Target, a DUF6165 family protein from Alphaproteobacteria: MRLKIDVSPGEVIDKLVILSIKAAHIDAADKLAHVRREMAALEEVVGPVVRGHDALPPLIAELREINQALWDIEDALRVHEGKADFGPDFVARARLVYQTNDRRAAVKAKINDLLGSDIAEQKAYSV

Starting design, a 73-residue minibinder: GKTREELRAVARALLAILREREEEATDETERERIRKIRERGAAAIEKAMEEGEETLAKGIVELLRFLFDLFRR

Predicted structure:
Amino acid sequence: MRLKIDVSPGEVIDKLVILSIKAAHIDAADKLAHVRREMAALEEVVGPVVRGHDALPPLIAELREINQALWDIEDALRVHEGKADFGPDFVARARLVYQTNDRRAAVKAKINDLLGSDIAEQKAYSV
Amino acid sequence: GKTREELRAVARALLAILREREEEATDETERERIRKIRERGAAAIEKAMEEGEETLAKGIVELLRFLFDLFRR
């Protein structure tokens, strides 16, 4: 029995973007192959939708920049932790996490608005 | 003090992100895992407010580690 999961198109595309960033940081061949297999599965769903909507690639690019920023903020916070430096700079960088996440949520909402239920409806029919 | 209140505000905002990810989770096992971390984190933050800024900052680091694990999934 296969589980059916309803997801928003913004969530699916966000996952694909996150996997692409993750793949750029993986050295181990077996872990990279796993990530690429998961990406291929999501691309099979996302690819036709992107080809049908010219406004989507700029939103995907913005989402990638935001997710890359979150990745970089984590690296900076790990430096603060390593120095036990929890002063104003730590607080400001920790604030960037939720400020940047708000930007991520806004872009996901724009993607959802653009696509309505296209990806969710496609997924339901494909199952 | 002022720094402690700023750290508490950060902690509460990070806990709100965990609730967002809990609501977005499509798998019930993952949703329950996030919920338990969020609830435990909220309790730890309230306790850390009594203990001081360093304990609170360490609690925030714990929340951040989990959040970044979620962001990178």

The site is mostly helical. Binder helices 1 and 3 cover a hydrophobic patch formed by target Leu70, Leu77, Phe90, Val97 and Tyr98, bordered by polar residues that include Asn67, Glu74, Glu81 and Asn101. All structures and binding effects described here are computed, not measured. Each step is compared with the parent, the best design up to that point.

Step 1 makes the binder substitution Arg21→Trp in helix 1, where the arginine lies near target Arg104. Following this change, the target is predicted to be bound better than by the parent. The tryptophan rests against target Asn101 and hydrogen-bonds to it, while binder Phe71 trades target Val97 for Ile18, Asn67 and Trp71. Relief of charge repulsion and the new contacts may both contribute. Trp21 is carried forward.

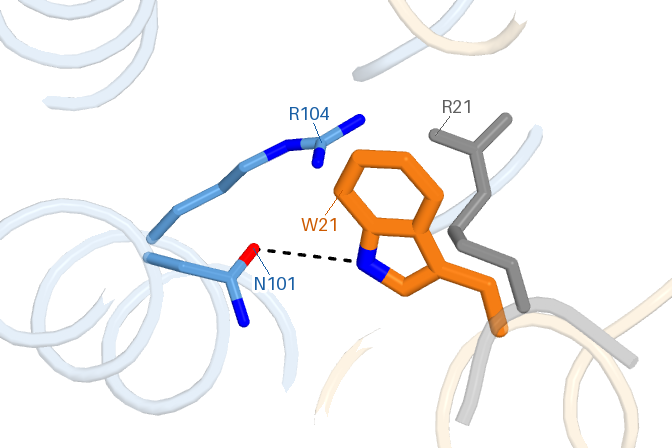
Arg21→Trp beside target Asn101 and Arg104, with the old side chain in gray, the new one in orange and target residues in blue. The close-ups each come from a single predicted structure, whose polar contacts are dashed; some don't hold up in repeat predictions, and the text doesn't count them.

Step 2, Glu20→Trp, replaces a helix 1 residue that hydrogen-bonds to target Asn101. With it, the binder is expected to grip the target less well. Trp20 reaches target Ala105, but neither it nor binder Trp21 bonds to Asn101. A second bulky ring may disturb its neighbor. Glu20 stays.

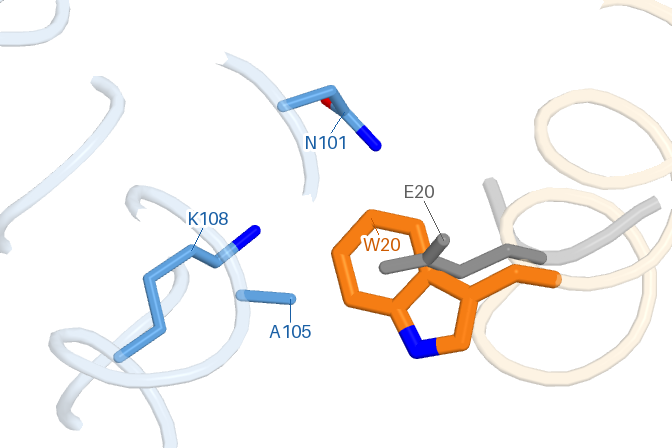
Glu20→Trp with target Asn101, Ala105 and Lys108.

Step 3 is Phe71→Trp in helix 3, where the phenylalanine touches target Ile18, Asn67, Leu70, Trp71 and Arg104. The predicted outcome is a gain of affinity. The new ring keeps all these partners except Arg104 and hydrogen-bonds to Asn67. An indole offers both a broad nonpolar face and an NH donor, which probably suits this mixed pocket enough to outweigh the hydrogen bonds lost by binder Trp21 and Arg72. The substitution is kept.

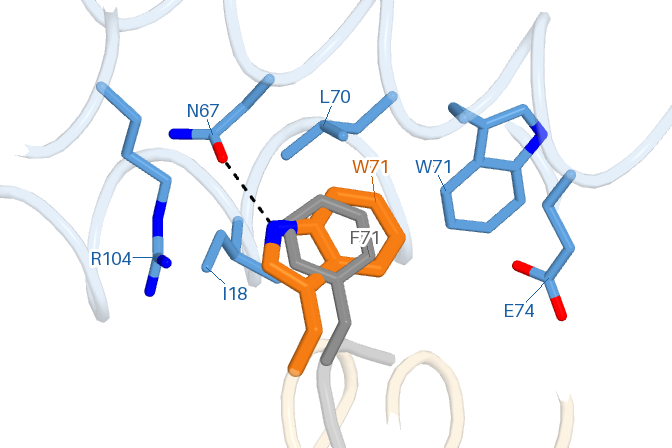
Binder Phe71→Trp among target Ile18, Asn67, Leu70, Trp71, Glu74 and Arg104.

Step 4, Thr26→Pro, alters a loop residue that only grazes target Val7 and Glu11. When it is introduced into the parent, modelled binding is essentially unchanged. Proline makes similarly faint contact with target Ile5, Asp6 and Val7, suggesting that little depends on this side chain. Thr26 stays.

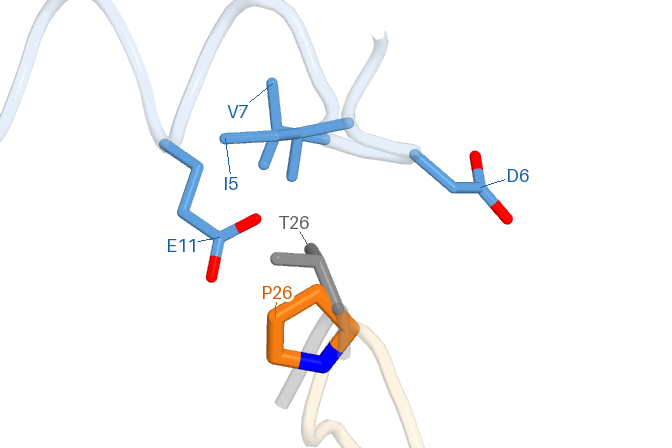
Thr26→Pro near target Ile5, Asp6, Val7 and Glu11.

Step 5, Glu20→Arg, reverses the charge of the residue bonded to target Asn101. Following this substitution, the target is expected to be bound as well as by the parent. Arginine gives up that bond and lies against target Lys123, so the bond appears dispensable or replaceable. The parent is retained.

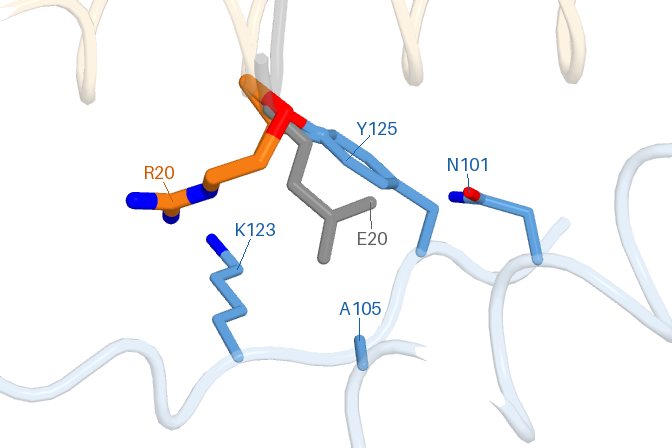
Glu20→Arg with target Asn101, Ala105, Lys123 and Tyr125.

Step 6 is Arg65→Lys in helix 3, at a salt bridge to target Glu81. With lysine, the binder's predicted grip is about the same. The bridge persists, and either positive side chain seems adequate, although binder Glu62 now lies near the like-charged Glu81. Arg65 stays.

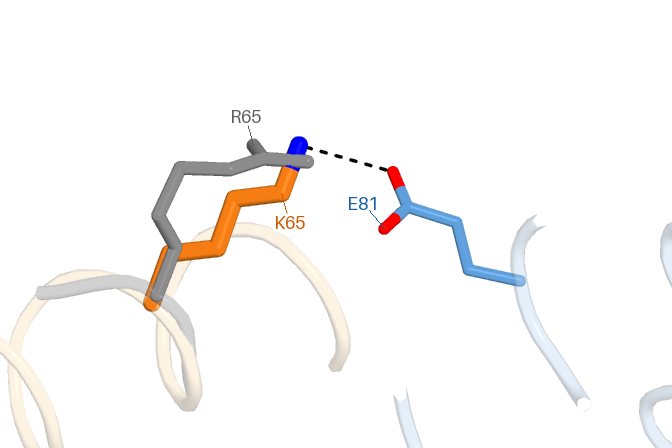
Arg65→Lys opposite target Glu81.

Step 7, Leu14→Glu, replaces a helix 1 leucine that rests on target Val97. The computed outcome is no appreciable change in affinity. Glutamate only brushes target Ala94, and binder Leu64 loses contact with target Phe90. The contacts do not explain why these losses are tolerated. Leu14 stays.

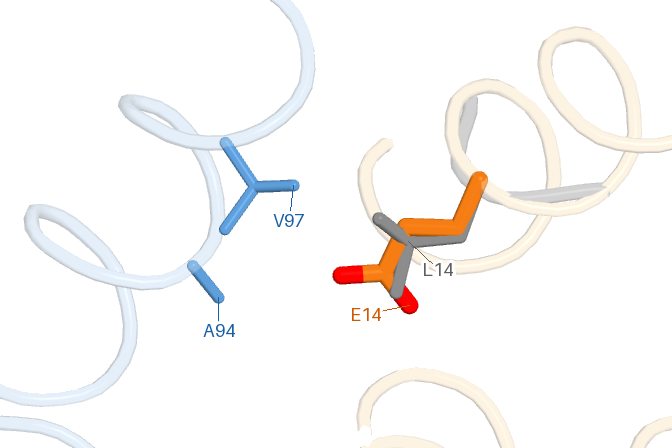
Leu14→Glu beside target Ala94 and Val97.

Step 8, Ile17→Ala, shortens a helix 1 side chain lying against target Tyr98 and Asn101. When it is introduced, predicted binding weakens. Alanine scarcely reaches Tyr98, and binder Leu14, Val61 and Leu64 lose contact with target Val97, Phe86 and Phe90, respectively. Nonpolar bulk here probably helps seat both helices. Ile17 stays.

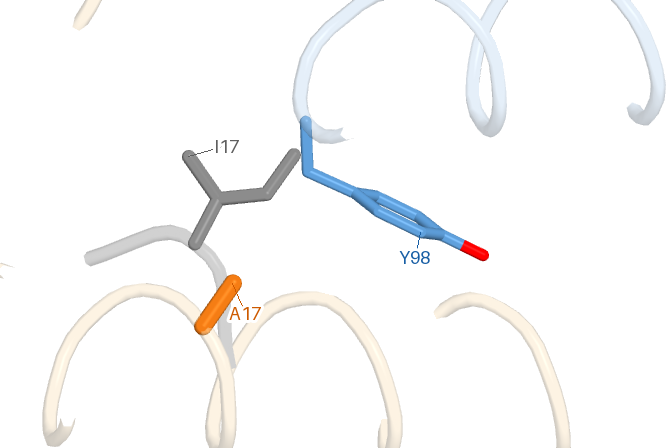
Ile17→Ala beside target Tyr98, with the parent superimposed on the variant's pose.

Step 9 is Val10→His in helix 1, where valine contacts target Ala94. Following this substitution, the target is predicted to be bound far less well than by the parent. The variant cannot be placed reliably, so its contacts are unknown. A polar ring may fit poorly in a space suited to an aliphatic side chain. Val10 stays.

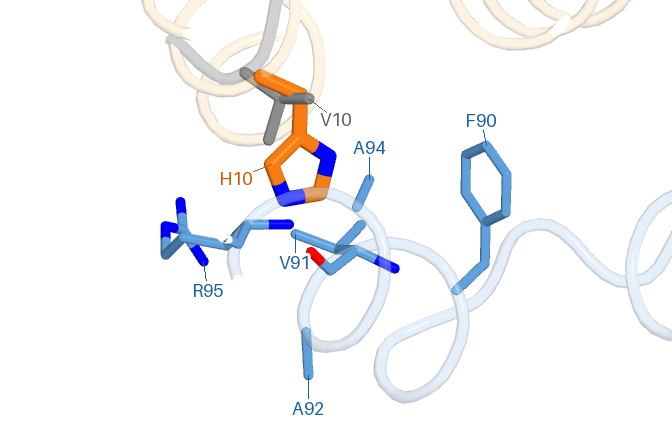
Val10→His, with the variant superimposed on the parent's pose, near target Phe90, Val91, Ala92, Ala94 and Arg95.

Step 10 combines Ala13→Asn in helix 1 with Arg73→Gln at the C terminus. The alanine touches target Tyr98, and the arginine's backbone hydrogen-bonds to target Lys15. With both substitutions, the binder is predicted to grip the target better. Both contacts persist, and binder Val10 now reaches Tyr98. Asparagine may cover the tyrosine more fully, and glutamine removes a positive charge near Lys15, but neither effect is isolated. Both substitutions are carried forward.

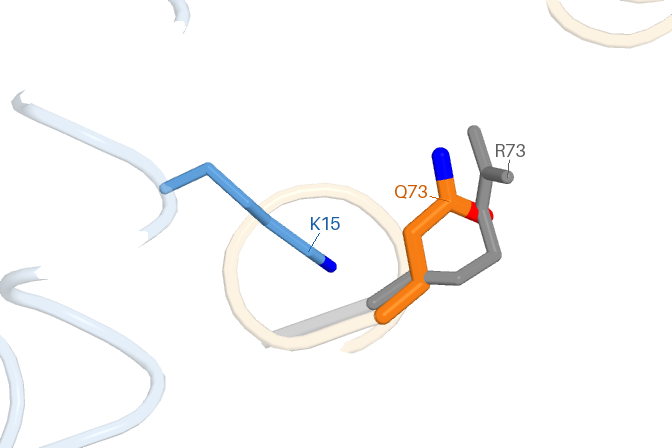
Arg73→Gln beside target Lys15.

Step 11 applies Thr26→Pro to the new parent, in which the threonine contacts target Asp6. The predicted outcome is essentially unchanged affinity. Proline skims target Asp6 and Val7, again suggesting a peripheral role for this position. Thr26 stays.

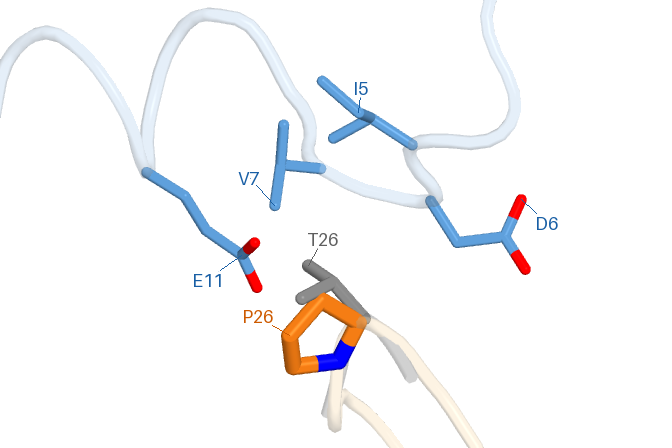
Thr26→Pro alongside target Ile5, Asp6, Val7 and Glu11.

Step 12, Lys58→Arg, changes a helix 3 residue in marginal contact with target Phe86. When it is introduced, computed binding remains about the same. Arginine lies more fully against the ring, but this contact at the edge of the site apparently adds little. Lys58 stays.

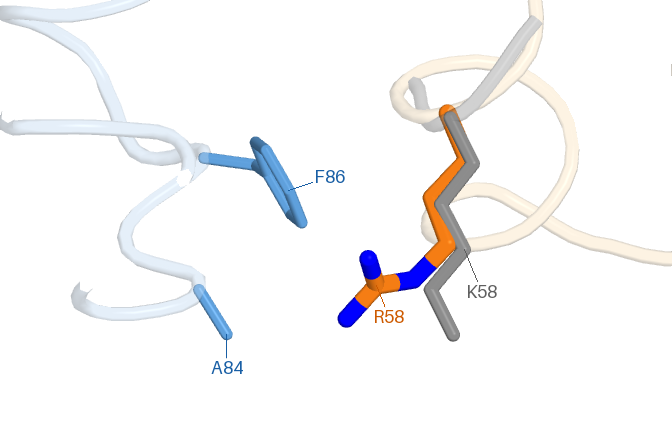
Lys58→Arg near target Ala84 and Phe86.

Step 13 pairs Val10→Ile with Ile17→Val. Both original residues touch target Tyr98, and Ile17 also meets target Asn101. Following the exchange, the target is expected to be bound as well as by the parent. Ile10 spreads across target Val91, Ala94, Arg95 and Tyr98, while Val17 keeps only Tyr98 and binder Trp21 takes up contact with Asn101. The substitutions may each be neutral or may offset one another. Neither is kept.

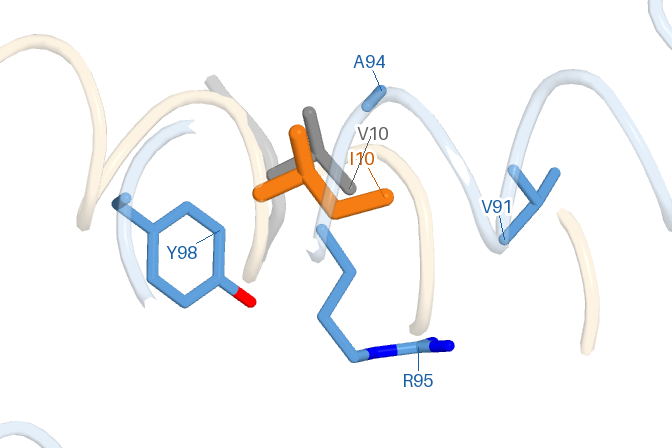
Val10→Ile among target Val91, Ala94, Arg95 and Tyr98.

Step 14 pairs Val10→Ile, at the contact with target Tyr98, with Val61→Ala in helix 3, where valine touches target Glu81 and Phe90. With this pair, the modelled grip is about the same. Ile10 makes the same broad contacts as in step 13, Ala61 retains both partners, and binder Leu64 gains target Ala94. A smaller residue seems acceptable at position 61, at least alongside Ile10. The parent is retained.

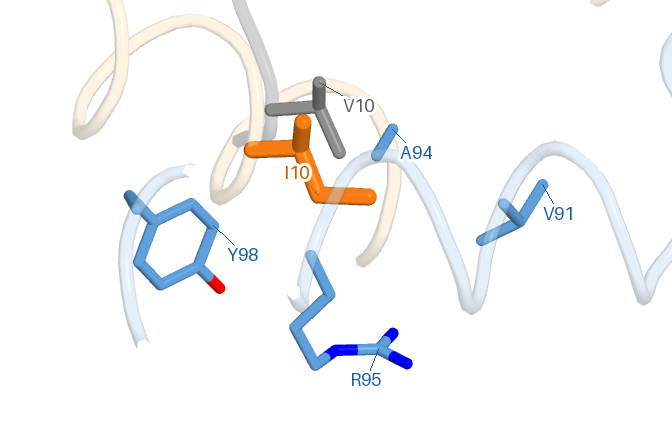
Val10→Ile facing target Val91, Ala94, Arg95 and Tyr98.

Step 15 is Phe68→Asn in helix 3, where the ring spans target Leu70, Glu74 and Val97. The predicted outcome is a loss of affinity. Asparagine touches only Glu74 and is probably too short and polar to cover the two hydrophobic residues. Phe68 stays.

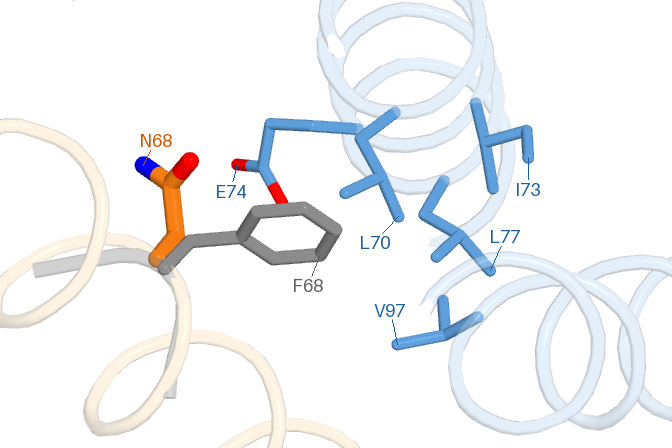
Phe68→Asn with target Leu70, Ile73, Glu74, Leu77 and Val97.

Step 16 combines Ala9→Glu in helix 1 with Asp27→Thr in the following loop, where neither original residue contacts the target consistently. When they are introduced, predicted binding is essentially unchanged. Glu9 forms a salt bridge with target Arg95, and Thr27 lightly touches target Ile5. Competition from water may limit the value of a bridge at the rim. Neither substitution is kept.

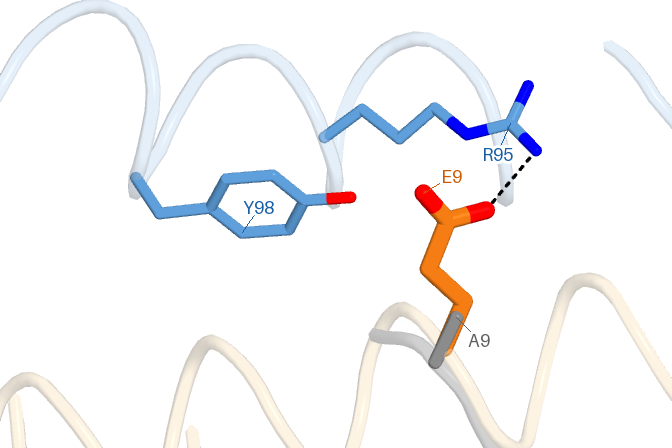
Ala9→Glu near target Arg95 and Tyr98.

The best design overall comes from step 10. It carries Ala13→Asn, Arg21→Trp, Phe71→Trp and Arg73→Gln, and is predicted to bind far better than the starting design, with a confidently modelled interface.

Final sequence: GKTREELRAVARNLLAILREWEEEATDETERERIRKIRERGAAAIEKAMEEGEETLAKGIVELLRFLFDLWRQ

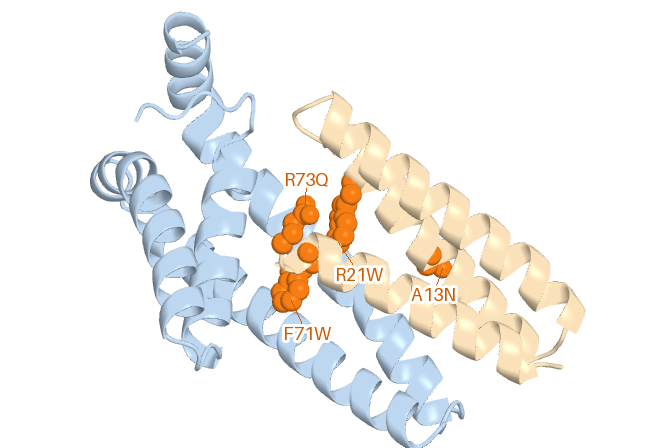
The final complex, with the target in pale blue, the binder in pale orange and side chains that differ from the start as orange spheres.

The predictions favor a binder that covers this target's hydrophobic patch with two helices. On helix 1, Leu7, Val10, Leu14 and Ile17 meet the target between Phe90 and Asn101, with branched aliphatic side chains preferred at positions 10 and 17. On helix 3, Ala57, Ile60, Val61 and Leu64 extend the nonpolar face. Position 68 favors a large hydrophobic ring, and position 71 favors tryptophan, which can also hydrogen-bond to target Asn67.

Around this core, binder Arg65 and Arg72 pair with target Glu81 and Glu74, and lysine serves equally at position 65. Tryptophan is preferred to arginine at position 21, although it has no steady target contact in the final model, and Asn13 and Gln73 are favored as a pair. Both findings are consistent with keeping positive charge away from target Arg104 and Lys15. The predictions argue against histidine at position 10 above all, and also against alanine at 17, tryptophan at 20 and asparagine at 68. The peripheral substitutions tried at positions 9, 26, 27 and 58 bring no predicted benefit.